Designing a nanobody against the Clostridium regulator Xre

The target is the HTH-type transcriptional regulator Xre from Clostridium, possibly a single domain of it: MKQISLEIFAKRLKKLREDSGLSTRALGELIGTSNATISRYETGKRDPDLILVHNIAKHFNVTIEYLCGEDTDSDEESLIKMFSGLSEESKKDAIKYITYLSEKER

The starting nanobody, numbered sequentially like the target: QVQLVESGGGLVQAGGSLRLSCAASGSTDSIRVMGWYRQAPGKERELVAAIFRRSGGTYYADSVKGRFTISRDNAKNTVYLQMNSLKPEDTAVYYCAAMARGMETPYWGQGTQVTVSS

In silico complex, binder last:
């Protein structure tokens, strides 16, 4: 029986929060929970509530799978799968947007 | 749009078993995680178990580990909760939930009552 890793969740949450310059209190306020709850998540002392994890993932623009250590495909592999299933019109739109992002980062 | 329909709840004596089902229909390709929450009278809704659609990774609340098993049948877009060694404390309405890509809030089923008598 596979079980999600609370250690991975704790580490990835802490890294995302610290990289954003947020205290546990500030993140709690943004997500709608207490700083004590955030601290317990980051130390592996509390099981995640998946609604709250979903909101955290949205805030940091990552997947819920990434936060929970259940990301089986790389982002590249997932993008290829989604792109392959698009209509020709949608493929053209996707290429335009990816091109925009690539140029913006230079 | 995703619709979730639960079944399998009921009344059972302590030590007994029940199996809940949750069938998803509609735009099911967007679903990333499915699971079960429960809410007893006067208590907050709590996560019981969840399963990730792609990886098959599972989560269980400490109070149900070793007694409950979540599983899926991808061909039917259905998840199951096998509940063994039931206790009166497991009495609650059980809700199926689905976390979908891009959604602000999860999809919820209507709930199914589980009552465990001592």

All structures and binding effects described here are computed, not measured.

Q: What does p.Arg54Leu + p.Gly56Ser + p.Thr58Asp + p.Arg101Ser do to the starting binder?

A: Predicted affinity falls sharply, and no reliable binding position emerges. Of these binder residues, only CDR2's Thr58 has firm contacts beforehand, pairing its backbone with target Lys2 and Ile4. Disturbing that pairing may be costly, but no single change can be blamed. The starting design stays.

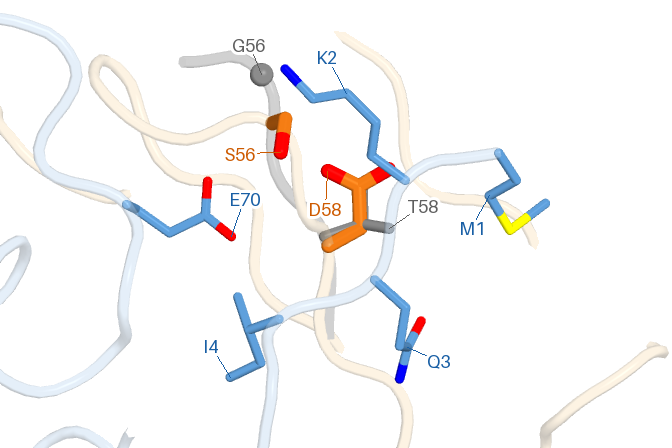
Changes p.Thr58Asp + p.Gly56Ser, overlaid on the earlier pose near target Met1 to Ile4 and Glu70, with old side chains gray, new ones orange and target residues blue. Only one of the repeated predictions is pictured each time, with dashes for its possible hydrogen bonds; some don't hold up in repeat predictions, and the text doesn't count them.

Q: What if CDR2 receives p.Gly57Lys alone?

A: The variant is expected to be a weaker binder and is dropped. Binder Gly57 only grazes target Lys2 and Glu70. A lysine might pair with the glutamate, but it also brings bulk and a like charge near Lys2, and the complex can no longer be placed with confidence.

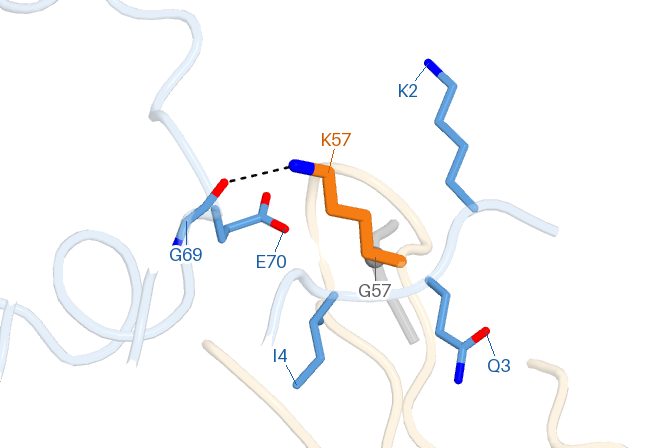
The p.Gly57Lys change beside target Lys2, Ile4 and Glu70.

Q: How does p.Gly57Ser + p.Thr58Asn + p.Tyr59Met + p.Pro106Leu fare?

A: Predicted affinity increases, making this the best design so far. In the binder's CDR2, Ser57 packs against target Ile4 and hydrogen-bonds to Glu70, while Asn58 keeps the backbone pairing with Ile4 but loses that with Lys2. Met59 gives up tyrosine's hydrogen bond to target Asp47 and adds contact with Pro48. In CDR3, Leu106 covers target Leu50 as well as Ile51. Broader nonpolar contact may help, though the credit belongs to the group.

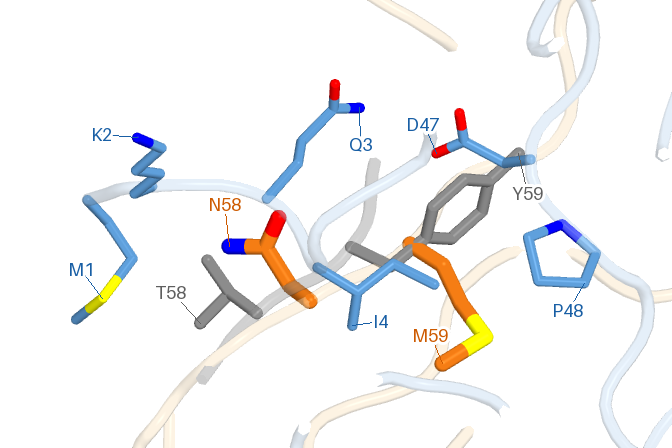
Changes p.Thr58Asn + p.Tyr59Met with target Met1 to Ile4, Asp47 and Pro48.

Q: What follows from p.Phe52Glu in CDR2?

A: It scores far below the best design so far, with no dependable pose, and is discarded. Binder Phe52 lies against target Ile4, Ile64, Glu65, Cys68 and Glu70. Glutamate probably suits this site poorly, replacing a broad nonpolar ring with a negative charge near two others.

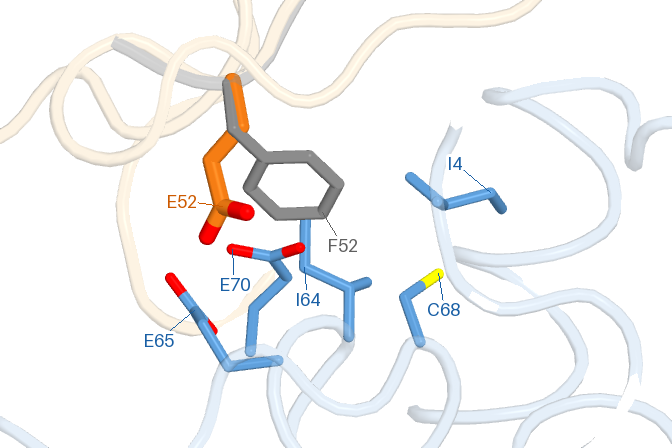
The p.Phe52Glu change, overlaid on the earlier pose among target Ile4, Ile64, Glu65, Cys68 and Glu70.

Q: Where does p.Arg32Lys + p.Ser55Leu leave the design?

A: Predicted affinity is about the same, so neither change is kept. In the binder's CDR1, Lys32 preserves arginine's salt bridge to target Glu65 and also touches Ile64. In CDR2, Leu55 lacks serine's hydroxyl but packs against target Glu70 and hydrogen-bonds to it through the backbone. Both positions keep their partners, which may explain the tie.

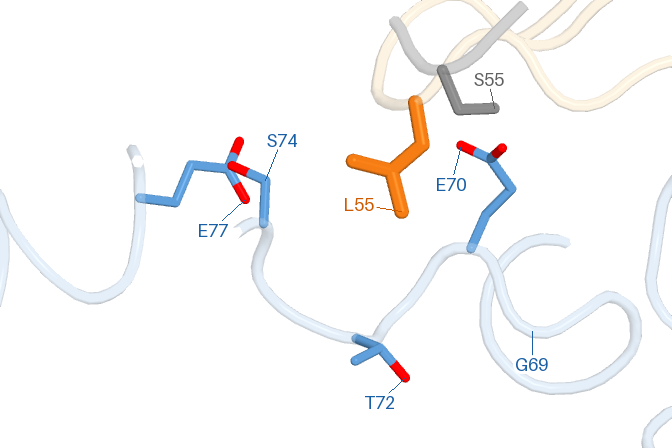
The p.Ser55Leu change near target Gly69, Glu70 and Thr72.

Q: What comes of p.Gly56Thr + p.Met59Leu + p.Thr105His + p.Leu106Tyr?

A: A much weaker binder is expected, and the set is left behind. Beforehand, binder Met59 covers target Ile4, Asp47 and Pro48, and binder Leu106 covers Leu50 and Ile51, while positions 56 and 105 hardly reach the target. Reshaping two packing residues could hurt, but the variant has no trustworthy pose to show this.

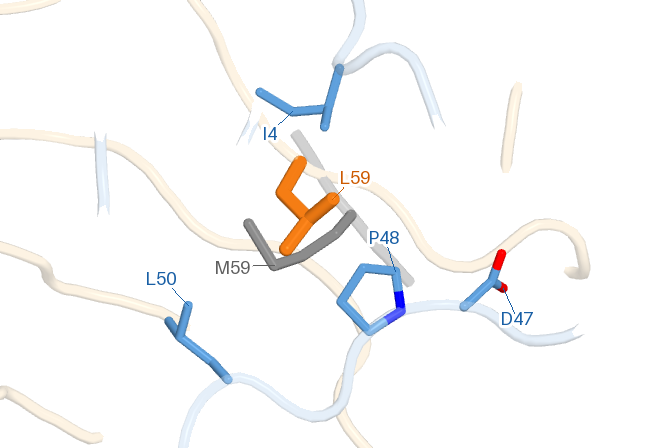
The p.Met59Leu change with target Ile4, Asp47, Pro48 and Leu50.

Q: How does CDR3 respond to p.Leu106Ile?

A: The variant scores level with the best design so far, and leucine stays. The binder's contact shifts from target Leu50 and Ile51 to Ile51 and His54. This helical surface seems to accept either shape of a medium-sized aliphatic side chain.

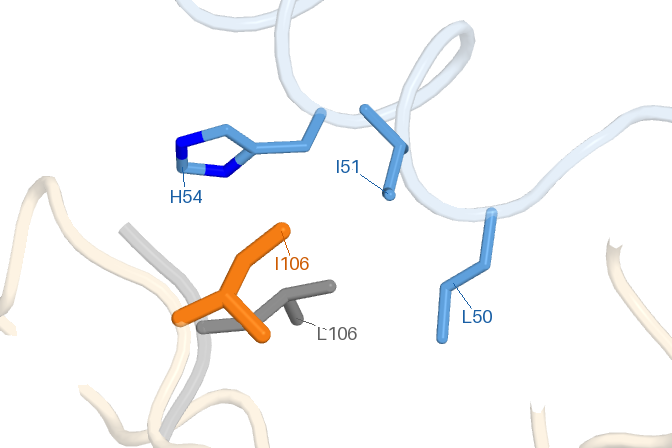
The p.Leu106Ile change against target Leu50, Ile51 and His54.

Q: And what about its neighbour, with p.Thr105Asn?

A: Predicted affinity hardly moves, and the change is not adopted. Binder Thr105 only brushes target His54, and asparagine finds no lasting partner. Binder Leu106 loses contact with target Ile51 at no evident cost. Position 105 appears peripheral.

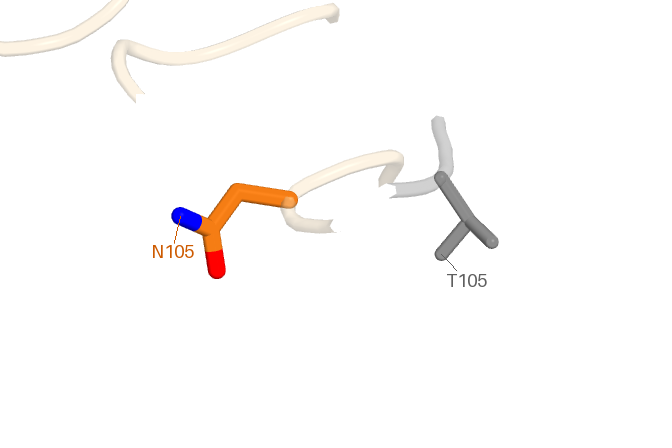
The p.Thr105Asn change, with the old binder overlaid on the new pose and no target residue close enough to draw.

Q: What happens in CDR2 with p.Phe52Leu?

A: Predicted affinity decreases, so phenylalanine remains. Binder Leu52 still touches target Cys68 and Glu70 but no longer reaches Ile4, Ile64 or Glu65. Gains elsewhere, including a salt bridge from binder Arg54 to target Asp73, do not compensate. Being nonpolar is apparently insufficient here without the breadth of the ring.

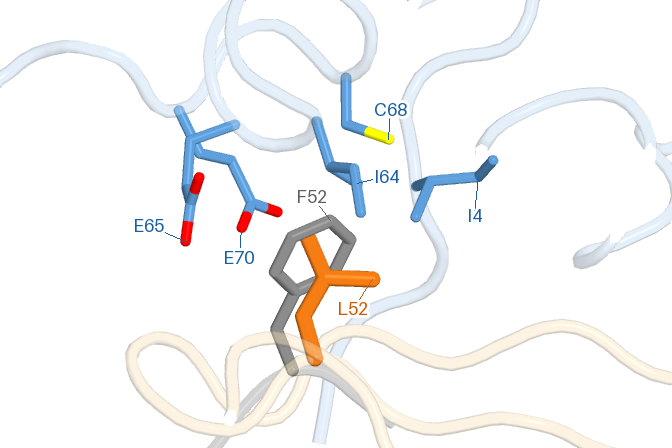
The p.Phe52Leu change among target Ile4, Ile64, Glu65, Cys68 and Glu70.

Q: What does p.Phe52Thr do at the same position?

A: Predicted affinity falls steeply, and the variant, whose pose is uncertain, is set aside. Threonine is smaller and more polar than leucine, so it presumably covers even less of the target surface between Ile4, Ile64 and Cys68.

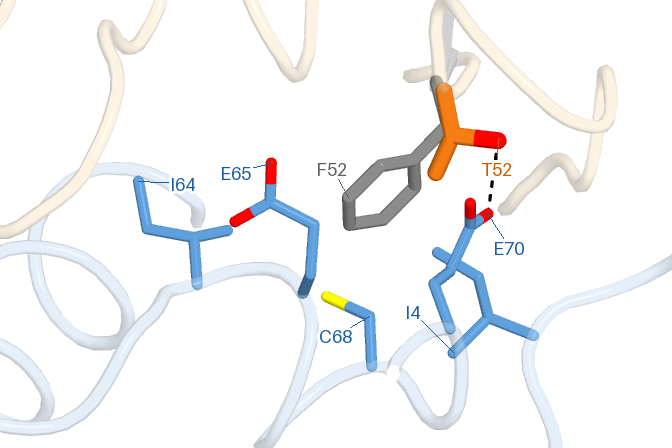
The p.Phe52Thr change with target Ile4, Ile64, Glu65, Cys68 and Glu70.

Q: What is the effect of p.Gly56Phe in CDR2?

A: It scores below the best design so far and is not kept. Like the glycine, binder Phe56 merely skims target Met1 and Lys2, so the ring adds no useful packing. Meanwhile, binder Met59 loses contact with target Asp47.

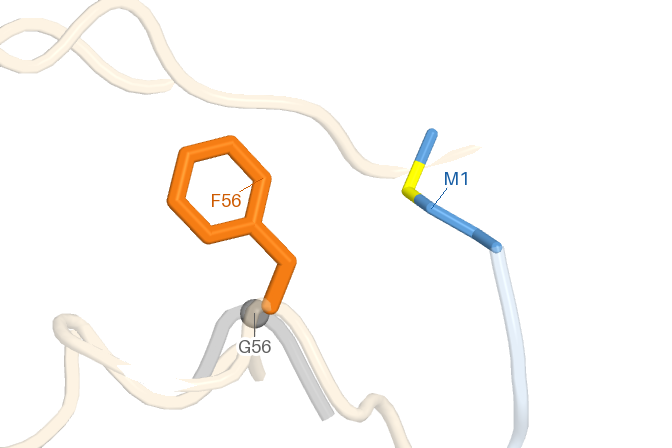
The p.Gly56Phe change near target Met1.

Q: How does p.Gly56Thr fare on its own?

A: Predicted affinity decreases greatly, and glycine stays. Binder Thr56 also scarcely meets target Met1 and Lys2, but its neighbours rearrange. Despite some new contacts, binder Ser57 loses target Ile4, and binder Met59 loses Asp47 and Pro48. The loop may need a backbone shape that glycine adopts most easily. This change could also account for the earlier loss in the set that included it.

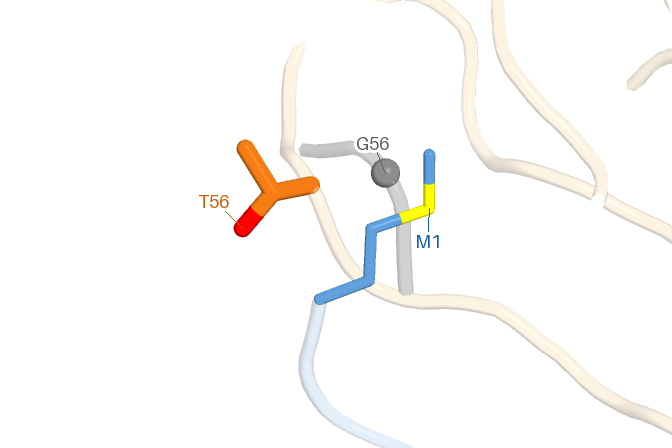
The p.Gly56Thr change near target Met1.

Q: What results from p.Phe52Ala + p.Ser57Ile + p.Met59Tyr + p.Glu104Pro?

A: The combination is expected to be a far weaker binder and goes no further. No convincing pose is found. The binder gives up its Phe52 ring and the Ser57 hydroxyl near target Glu70, while proline may disturb the backbone hydrogen bond from CDR3's position 104 to target His54. Losing the ring is a plausible cause, though not isolated here.

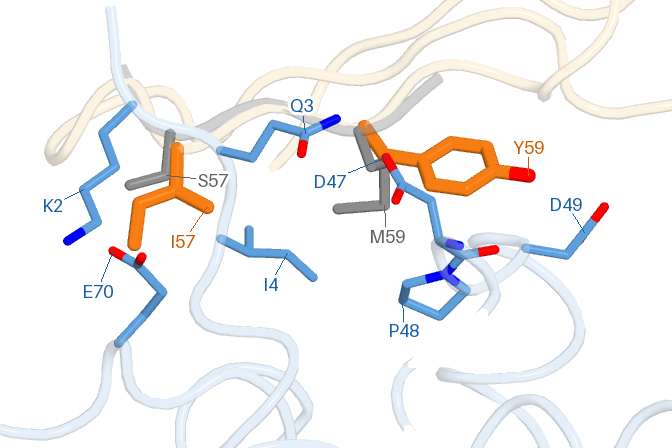
Changes p.Met59Tyr + p.Ser57Ile, overlaid on the earlier pose near target Ile4, Asp47, Pro48 and Glu70.

Q: What does CDR2 make of p.Arg54Glu + p.Ser57Gly?

A: Predicted affinity rises, and this becomes the best design so far. Binder Arg54 only grazes target Glu70 and Ser74, and Glu54 has no steady partner. The restored Gly57 loses serine's packing against target Ile4 but hydrogen-bonds to Glu70 through its backbone, and binder Ser55 now packs against Glu70 too. The loop may settle better, but the contacts do not clearly explain the gain or assign it to either change.

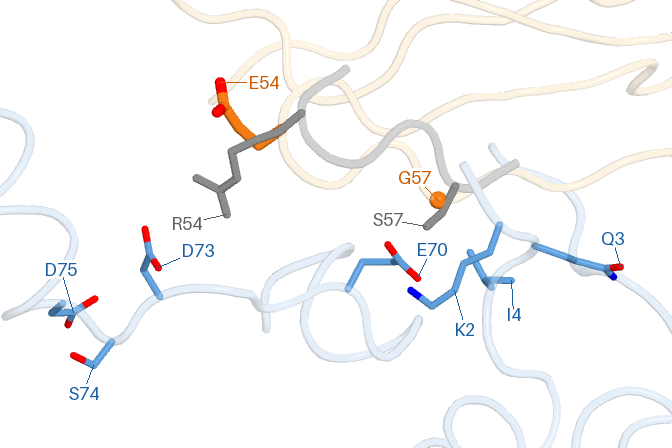
Changes p.Ser57Gly + p.Arg54Glu near target Ile4, Glu70, Asp73 and Ser74.

Q: How does p.Val33Phe + p.Gly56Ile + p.Met99Tyr + p.Glu104Leu compare?

A: It scores far below the best design so far, cannot be positioned reliably, and is dropped. Binder Val33 in CDR1 and Met99 in CDR3 both rest against target Leu50 and Ile64, where two aromatic rings might crowd each other. The binder also loses Gly56 and the salt bridge from Glu104 to target Lys58. Any of these could contribute.

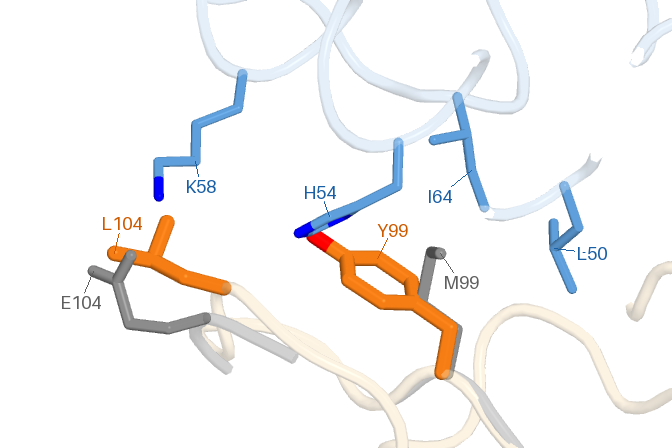
Changes p.Met99Tyr + p.Glu104Leu, overlaid on the earlier pose beside target Leu50, His54, Lys58 and Ile64.

Q: What happens with p.Met99Leu in CDR3?

A: The variant is expected to be a stronger binder, and the change is carried forward. Binder Leu99 keeps methionine's contacts with target His54 and Ile64 but lets go of Leu50, while binder Met103 gains a backbone hydrogen bond to His54. The shorter, less flexible side chain may seat CDR3 better against the helix, suggesting that fit matters more than reach.

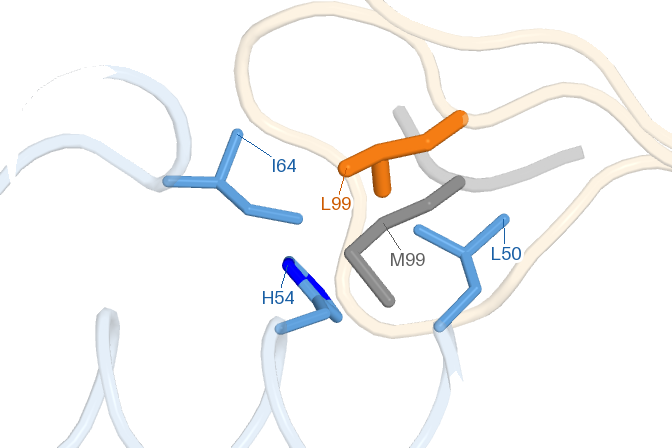
The p.Met99Leu change with target Leu50, His54 and Ile64.

Q: What does p.Asn58Ile do in CDR2?

A: It scores above the best design so far and takes its place. By now binder Asn58 pairs its backbone with both target Lys2 and Ile4. Isoleucine preserves that pairing and trades a hydrogen bond to the backbone of target Gln3 for packing against Met1. Binder Met59 also exchanges target Asp47 for Leu50. Isoleucine favors extended strands, so it plausibly supports the pairing while adding nonpolar contact.

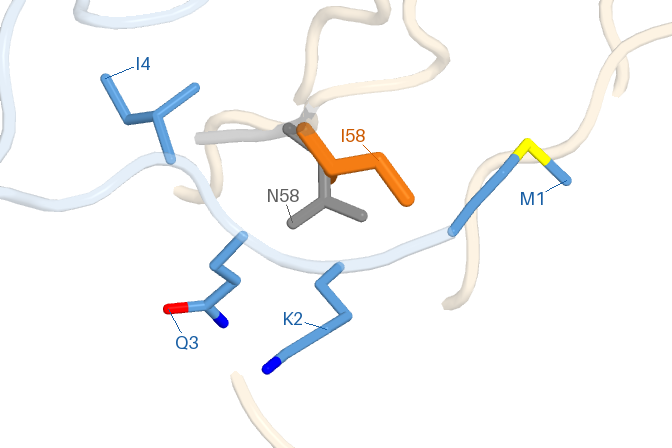
The p.Asn58Ile change alongside target Met1, Lys2, Gln3 and Ile4.

Q: What follows from p.Ile51Leu + p.Phe52Asn + p.Gly57Pro + p.Glu104Ser?

A: Predicted affinity falls a long way, no credible pose remains, and the set is discarded. Binder Ile51, which touches target Met1, changes shape, and the Phe52 ring disappears. Proline at binder position 57 has no backbone NH to offer target Glu70, and Ser104 cannot form the salt bridge to target Lys58. These likely costs cannot be separated.

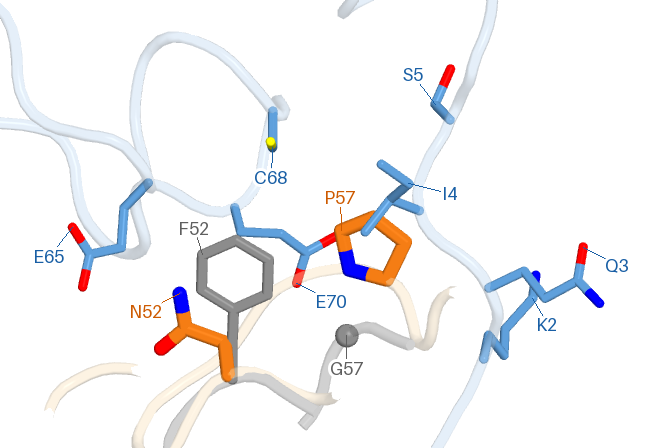
Changes p.Phe52Asn + p.Gly57Pro, overlaid on the earlier pose near target Ile4, Glu65, Cys68 and Glu70.

The best design overall differs from the start by p.Arg54Glu + p.Thr58Ile + p.Tyr59Met + p.Met99Leu + p.Pro106Leu. It has a confidently modelled interface and is expected to be a much stronger binder.

Its sequence is: QVQLVESGGGLVQAGGSLRLSCAASGSTDSIRVMGWYRQAPGKERELVAAIFRESGGIMYADSVKGRFTISRDNAKNTVYLQMNSLKPEDTAVYYCAALARGMETLYWGQGTQVTVSS

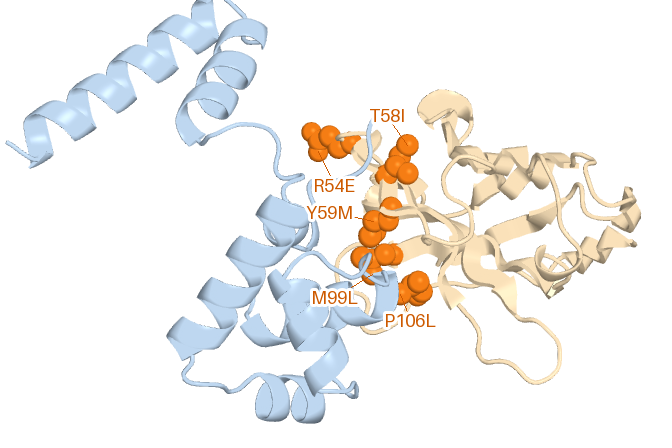
The whole final complex, with the target pale blue, the binder pale orange and side chains that differ from the start as orange spheres.

So what does this target want from a binder? The predictions favor a broad aromatic side chain at binder position 52, spanning target Ile4, Ile64 and Cys68. Beside it, they favor a CDR2 backbone that pairs with target Lys2 and Ile4, with isoleucine at 58 against Met1. Glycine is preferred at binder position 56 and serves well at 57, where serine also appears tolerated.

Along the target's helices, the predictions favor medium-sized nonpolar side chains: leucine at binder position 99 against His54 and Ile64, and leucine or isoleucine at 106 against Ile51. Binder Val33, Met59 and framework Tyr37 and Trp108 complete the cover over target Leu50 and Ile51, though their individual worth is untested. The same caution applies to the salt bridges, from a positive binder residue at 32 to target Glu65 and from binder Glu104 to target Lys58.

The predictions argue against smaller or polar replacements for binder Phe52, against giving position 56 a side chain, and against lysine at 57.